Reading a nanobody interface on the lactoylglutathione lyase-related enzyme from Streptomyces

The target is a putative enzyme related to lactoylglutathione lyase, from Streptomyces; the sequence shown may be one domain of it.

Target sequence: MGVGGGFPNYAIFYVFVQDVASTVERAQKLGAEVLMAPVSDSAGFTFARLKDTAGHHFGVFSVPAP

The binder is a nanobody, numbered here straight along its chain.

Starting nanobody: QVQLQESGGGLVQAGGSLRLSCAASGNISSNPPMGWYRQAPGKEREFVAGIYGGVTRYADSVKGRFTISRDNAKNTVYLQMNSLKPEDTAVYYCAALTLDRLRSYWGQGTQVTVSS

Structure prediction before any mutation:
């Protein structure tokens, strides 16, 4: 039941990025684990979840591109 | 449980301005990612502008004319629409992303009509 370095009381925080797919690809090459592959919702927000090499869970997301 | 209420739409002449508001209420975290979208008759809904924190994004067709902003104290986003053109005529929708549920919620829309 511990609290990770990237989470206060909700589980995962999300980092805004310009392009989720390319961010996930770069993170994997640096050793991150993909916990949830990129998906988009009906409004065009895209998200993914990652685990860094130190074990921190975090998300990335983007707003729709023009 | 989550409600988004748009306001500020109306009829305006080309070259004019309007300011839209979208107030978020209910079971939603403060300062969620939010955006404006629009749908003209017979067309698909398109992205107009988005905001998260201090970062904003715009569709190419509105850059330089529209400005999205946020009042964090009121959990409200605004769309300042200047130099309006008849092609901006549409129903404008607000959406907010709930990151804990990975789900977007939508408002009911507000009509903007720009006459030539």
């Amino acid at each position: 039941m511990g609290v990770g370095g990237g989470f206060p009381n909700y589980a995962i925080f999300y980092v805004f990025v310009q392009d989720v797919a390319s961010t996930v690809e770069r993170a994997q090459k640096l050793g991150a684990e993909v916990l949830m592959a990129p998906v988009s919702d009906s409004a065009g927000f895209t998200f993914a979840r990652l685990k860094d090499t130190a074990g921190h869970h975090f998300g990335v997301f983007s707003v729709p591109a023009p | 449980q989550v409600q988004l209420q748009e306001s500020g739409g109306g009829l305006v002449q080309a070259g004019g301005s309007l300011r839209l508001s979208c107030a978020a209420s209910g079971n939603i975290s403060s300062n969620p990612p939010m955006g404006w979208y629009r749908q003209a008759p017979g067309k698909e809904r398109e992205f107009v502008a988005g905001i998260y924190g201090g970062v904003t994004r715009y569709a190419d067709s509105v850059k330089g004319r529209f400005t999205i902003s946020r009042d964090n104290a009121k959990n409200t986003v605004y769309l300042q629409m200047n130099s309006l053109k008849p092609e901006d005529t549409a129903v404008y929708y607000c959406a907010a992303l709930t990151l804990d549920r990975l789900r977007s919620y939508w408002g009911q829309g507000t009509q903007v009509t720009v006459s030539s």

Every structure and every binding verdict below is computed; no laboratory measurement of affinity supports any of them.

The first round pairs P33→S in CDR1 with R57→S in CDR2. The model of the starting design does not settle on a trustworthy placement against the target, so we cannot say what proline or arginine touches. Judged against the baseline, P33→S with R57→S is predicted to confer diminished binding to the target. The new model is just as unsettled. Serine is smaller than either residue and lacks arginine's charge, which may be part of the cost, but no contact confirms it. The baseline stays as it was.

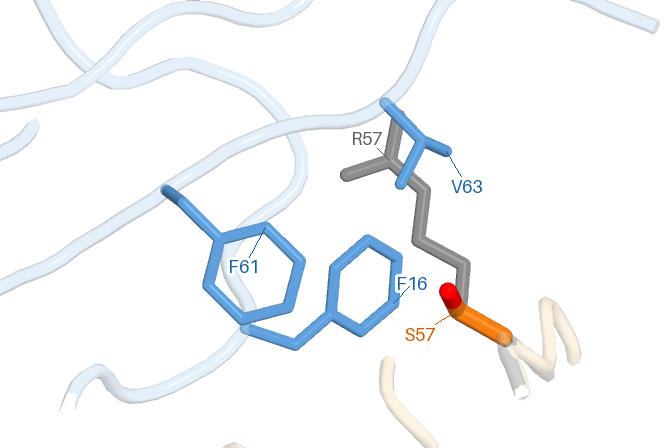
Computed close-up of R57→S, with the old side chain gray, the new one orange and target residues F16, F61 and V63 blue. Only one of the repeated predictions is pictured each time, with dashes for its possible hydrogen bonds; the text follows the consensus of the predictions, so the two can differ.

Next come two neighbors in CDR3, L102→M and R103→L. The starting contacts of both are still unknown. L102→M, R103→L binding outlook: likely neutral. No reliable placement appears for the new residues either. Methionine keeps the greasy character of leucine at 102, while leucine at 103 gives up a positive charge, apparently without a predicted penalty for the pair. The baseline is unchanged.

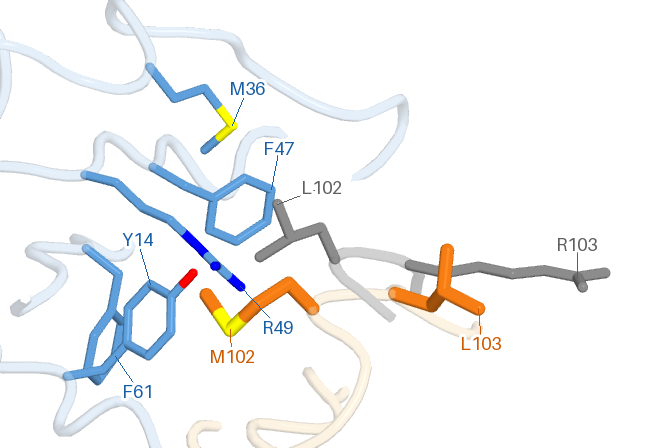
L102→M and R103→L on the binder, drawn with target residues Y14, M36, F47, R49 and F61.

The same two positions now take different residues: L102→V and R103→K. Valine is a smaller hydrophobic residue than leucine, and lysine keeps the positive charge of arginine. Basically, L102→V with R103→K pushes predicted binding downward. The placement remains uncertain, so contacts cannot explain the drop. Keeping the charge at 103 is evidently not enough to protect the pair. Neither edit is carried forward.

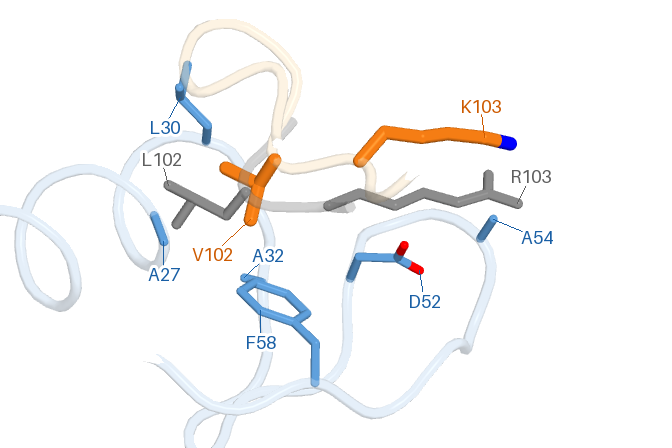
L102→V and R103→K on the binder, with target residues A27, L30, A32, D52, A54 and F58 nearby.

This round joins Y52→F in CDR2 to L97→P in CDR3. What Y52 and L97 touch is, again, not settled. The Y52→F, L97→P variant is thought to leave this binder less able to bind the target, according to the prediction. The new residues have no dependable placement. Phenylalanine only removes tyrosine's hydroxyl, whereas proline restricts the backbone, so proline may be the harder change to absorb; the round does not separate them. The baseline holds.

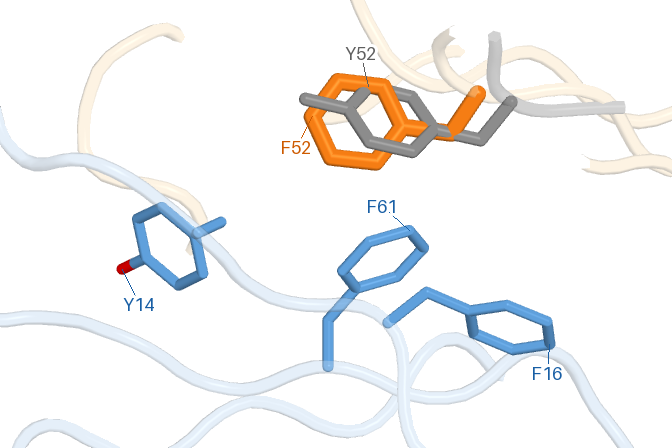
Y52→F on the binder, beside target residues Y14, F16 and F61.

Now try G54→S in CDR2 with T98→V in CDR3. One edit adds a small polar side chain to a glycine; the other trades a polar residue for a hydrophobic one. Neither starting residue has a known contact. If G54→S and T98→V are introduced, the predicted verdict for binding will be improvement, and a large one. The model now settles on a definite placement, yet neither S54 nor V98 holds a lasting contact with the target. The contacts therefore do not explain the gain, and it belongs to the pair. Both edits enter the baseline.

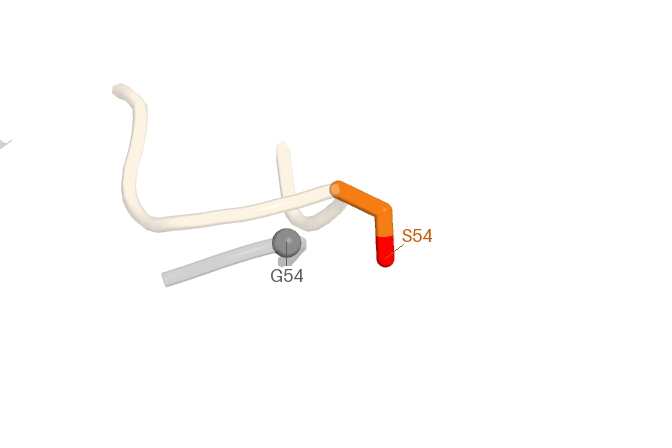
G54→S on the binder, where no target residue is close enough to be drawn.

With a placement to read, we can ask what each residue does before changing it. Y52 in CDR2 lies against the target's F16 and F61, and L97 in CDR3 lies against its F45 and F47. The edits are Y52→M and L97→F. Judged against the baseline, this pair is predicted to confer much diminished binding to the target. The trustworthy placement disappears, and the new contacts with it. Both replacements are hydrophobic, so a simple mismatch of polarity does not account for the result. The baseline keeps Y52 and L97.

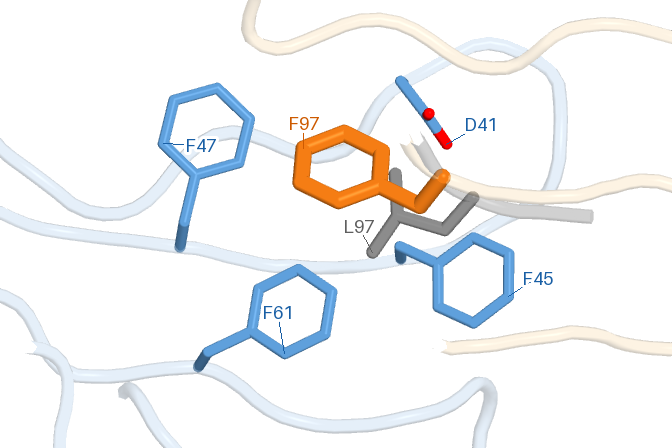
L97→F on the binder, facing target residues D41, F45, F47 and F61.

L97→F returns, this time beside D100→G in CDR3. L97 still rests on F45 and F47, while D100 has no stable partner on the target. L97→F, D100→G binding outlook: likely neutral. F97 keeps both phenylalanine contacts and adds D41, and G100 touches nothing steadily. The larger aromatic ring probably accounts for the wider reach, but wider reach brings no predicted gain for this pair. The baseline is not updated.

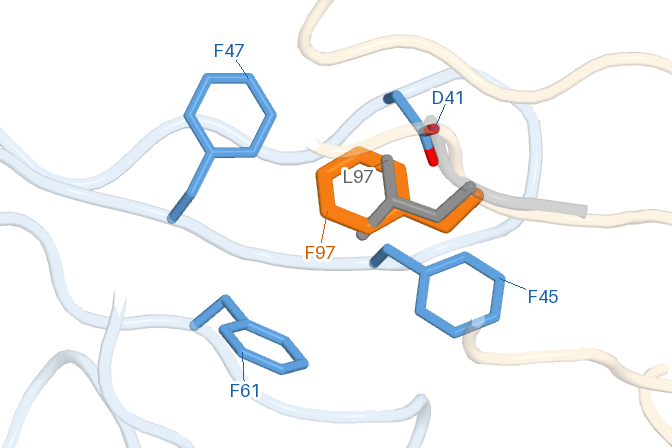
L97→F on the binder, again with target residues D41, F45, F47 and F61.

The next pair is G35→Y in CDR1 and R57→L in CDR2. G35 only grazes the target's F45. R57 is far busier: its side chain hydrogen-bonds to Q18 and to the backbone of Q18 and V63, and it also lies against V63. Basically, G35→Y with R57→L pushes predicted binding downward, and steeply. No reliable placement survives. Leucine's side chain cannot form hydrogen bonds, so losing arginine's network is a likely contributor, though the bulky tyrosine arrived at the same time. The baseline keeps G35 and R57.

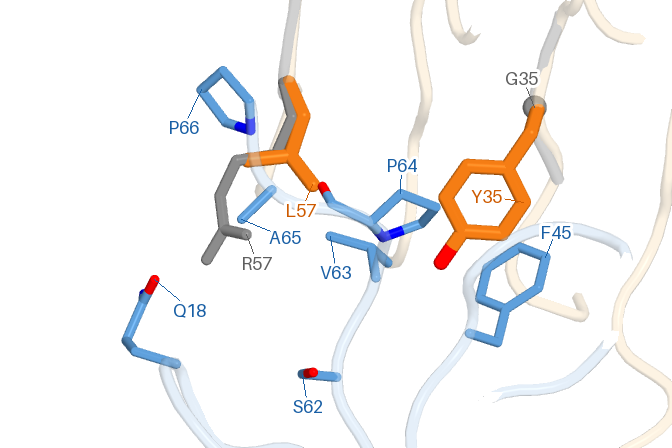
G35→Y and R57→L on the binder, with target residues Q18, F45, S62, V63, P64, A65 and P66.

L97→F is now paired with Y58→M in CDR2. Y58 has only a slight contact with the target's P66, and L97 sits on F45 and F47 as before. The Y58→M, L97→F variant is thought to leave this binder better able to bind the target, a plain predicted gain. F97 covers D41, F45, F47 and now F61, while M58 still just brushes P66. Elsewhere, the binder's F47 gains contact with the target's A65. A broad aromatic side chain seems to suit this phenylalanine-rich surface, though the gain belongs to both edits. Both join the baseline.

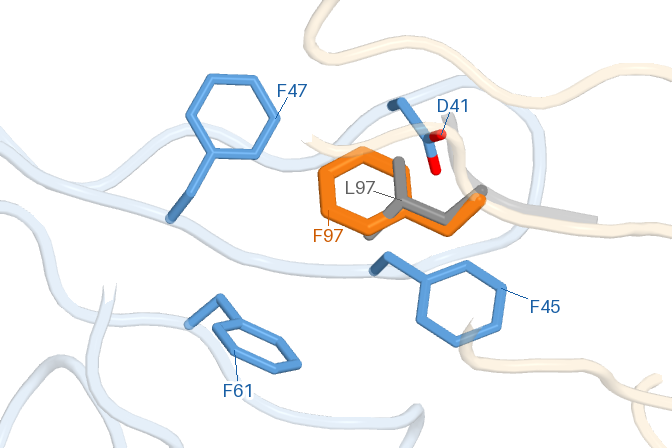
L97→F on the binder, among target residues D41, F45, F47 and F61.

Two positions along CDR3, the edits are L99→F and D100→G. L99 lies against the target's Y14 and F61; D100 has no lasting contact. If L99→F and D100→G are introduced, the predicted verdict for binding will be impairment. F99 keeps the same two neighbors, and G100 remains without a partner. Nothing in these contacts explains the decline, and the pair cannot tell us which edit matters. L99 and D100 stay in the baseline.

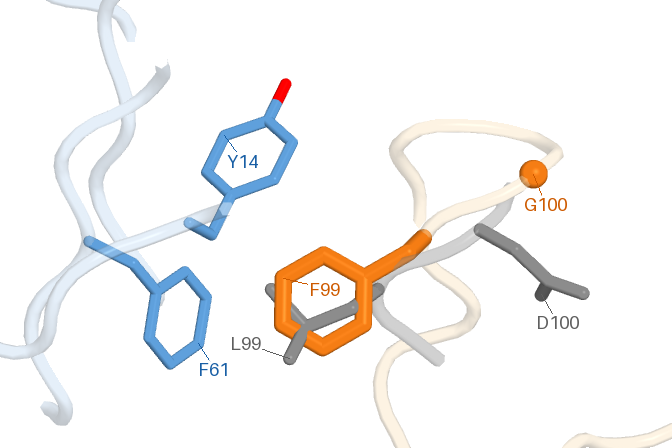
L99→F and D100→G on the binder, near target residues Y14 and F61.

This round places two arginines: G35→R in CDR1 and S104→R in CDR3. G35 barely meets F45, but S104 hydrogen-bonds to the target's D41 through both its backbone and its side chain. Judged against the baseline, G35→R with S104→R is predicted to confer much diminished binding to the target. The model loses its dependable placement. Arginine could in principle attract the negative charge of D41, so size, rather than charge, is the likelier problem. The baseline is unchanged.

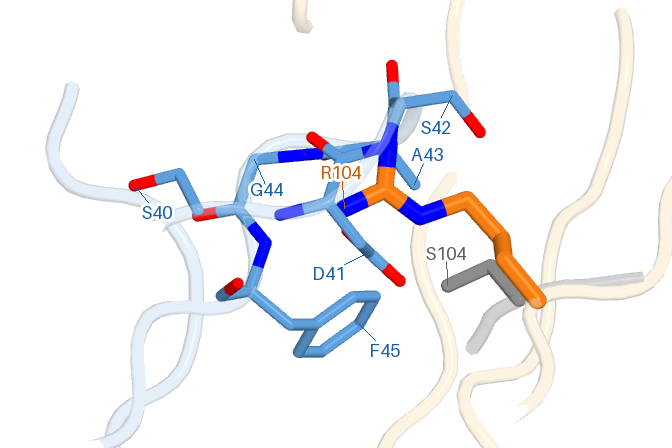
S104→R on the binder, with target residues S40, D41, S42, A43, G44 and F45.

S104→R is tried again, now with G35→Y. The old contacts are the same: a light touch on F45 from G35, and the paired hydrogen bonds to D41 from S104. G35→Y, S104→R binding outlook: likely negative, by a wide margin. Here the model does give a placement, but a different one. Y35 hydrogen-bonds to D41 and lies against D41, A43 and F45, while R104 makes only faint contact with D41 and S42. Two large side chains replacing two small ones may have forced the shift, and the new tyrosine contacts do not compensate. The baseline keeps G35 and S104.

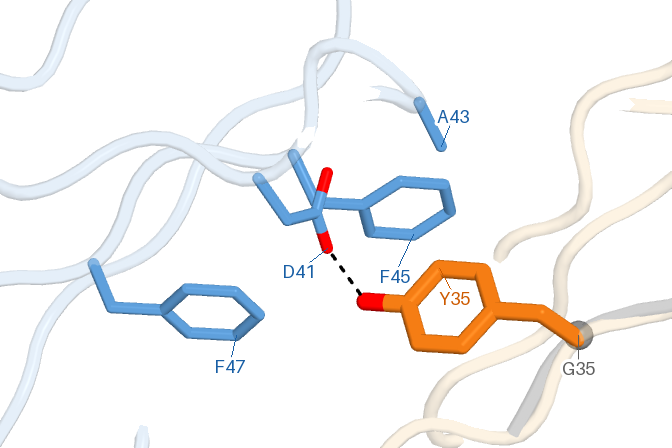
G35→Y on the binder, beside target residues D41, A43, F45 and F47.

Back in CDR2, the edits are Y52→M and V55→S. Y52 covers the target's F16 and F61, and V55 also leans on F16. Basically, Y52→M with V55→S pushes predicted binding upward, by a plain step. M52 keeps F16 and F61 and adds S62 and V63; S55 has no steady contact. Nearby, P33 exchanges F45 for F16, and R57 gains contact with Q18 and A65. There are losses too: the binder's F47 leaves P66, and S104 gives up its backbone hydrogen bond to D41. Methionine's hydrophobic side chain plausibly suits the wider patch, but the benefit is shared with V55→S. Both edits go into the baseline.

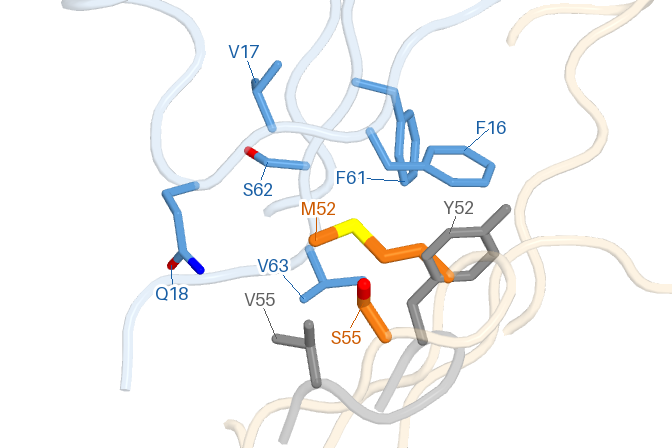
Y52→M and V55→S on the binder, with target residues F16, V17, Q18, F61, S62 and V63.

L99→F comes back alongside V98→S, both in CDR3. L99 touches Y14 and F61; V98 has no stable contact. The V98→S, L99→F variant is thought to leave this binder better able to bind the target, again a plain predicted gain. F99 now reaches F16 as well as Y14 and F61, and S98 stays free of the target. S104 recovers its backbone hydrogen bond to D41, and W106 gains a hydrogen bond to S42. The larger aromatic ring may help fill this aromatic patch, although V98→S shares the credit. Both edits are kept in the baseline.

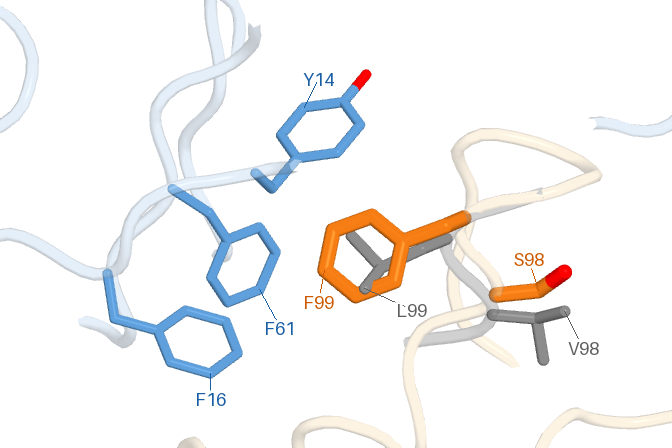
V98→S and L99→F on the binder, near target residues Y14, F16 and F61.

R57→H in CDR2 now joins R103→K in CDR3. R57's side chain hydrogen-bonds to Q18 and to the backbone of Q18, V63 and P64, and lies against V63, A65 and P66. R103 has just a glancing contact with D41. If R57→H and R103→K are introduced, the predicted verdict for binding will be impairment, and a severe one. No trustworthy placement remains. Histidine is shorter than arginine and probably cannot maintain so many contacts, though R103→K is not cleared of blame. The baseline keeps both arginines.

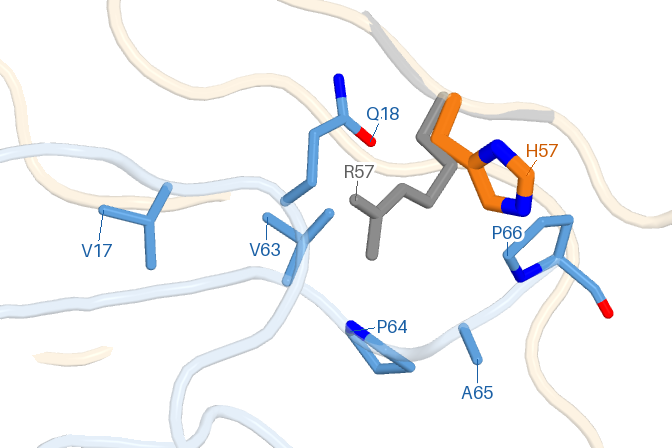
R57→H on the binder, facing target residues V17, Q18, V63, P64, A65 and P66.

Finally for CDR3, take D100→Q with S104→R. D100 has no steady contact, while S104 holds D41 with backbone and side-chain hydrogen bonds and also rests on F45. Judged against the baseline, D100→Q with S104→R is predicted to confer much diminished binding to the target. The placement is lost once more. Arginine's bulk at a tightly engaged small residue is a reasonable suspect, with D100→Q as a possible accomplice. Neither edit is adopted.

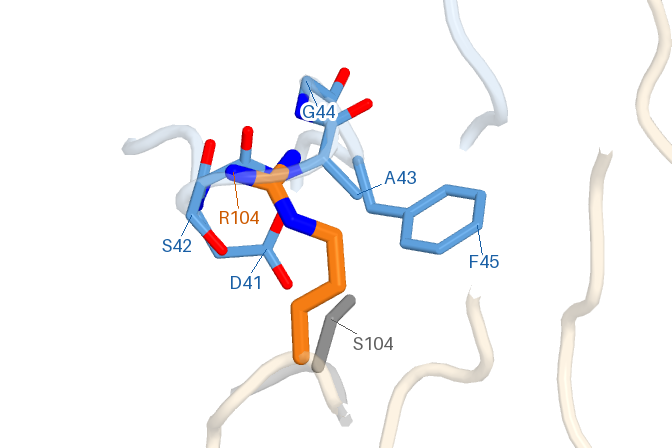
S104→R on the binder, with target residues D41, S42, A43, G44 and F45.

The best design is therefore the baseline built from G54→S, Y58→M, L97→F, Y52→M, V55→S and L99→F, with T98 changed first to valine and then to serine. It is predicted to bind far better than the start.

Final nanobody: QVQLQESGGGLVQAGGSLRLSCAASGNISSNPPMGWYRQAPGKEREFVAGIMGSSTRMADSVKGRFTISRDNAKNTVYLQMNSLKPEDTAVYYCAAFSFDRLRSYWGQGTQVTVSS

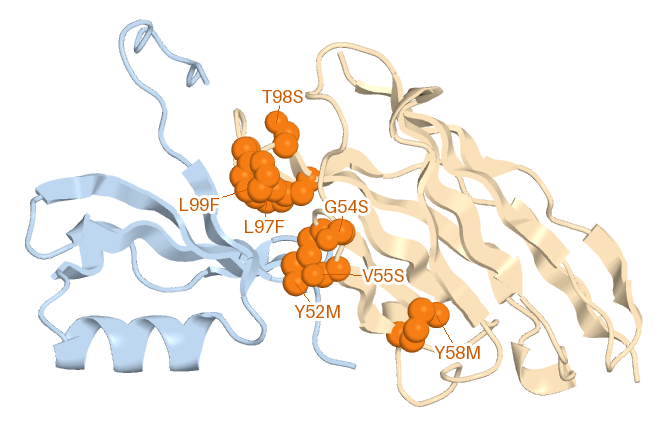
The whole computed complex, with the target pale blue, the binder pale orange and the side chains that differ from the start shown as orange spheres.

What does this target want from a binder? The predictions favor hydrophobic side chains over its aromatic patch: methionine at 52 and phenylalanine at 97 and 99, meeting Y14, F16, F45, F47 and F61. Context matters, because each of these edits also appeared in a pair that brought no gain. At the polar edge, they favor keeping arginine at 57, which reaches Q18 and the backbone of V63 and P64; serine, leucine and histidine all fared worse there, always with a second edit. Beside D41, they favor a small hydrogen-bonding serine at 104. Arginine there did badly with three different partners. Glycine at 35 also looks worth keeping, since tyrosine and arginine accompanied steep predicted losses, though never alone. Treat D100 cautiously: it has no steady contact, yet no pair that changed it improved the prediction. Finally, the gains involving positions 54 and 98 show that a residue can belong to a better predicted binder without touching the target, for reasons these contacts do not reveal.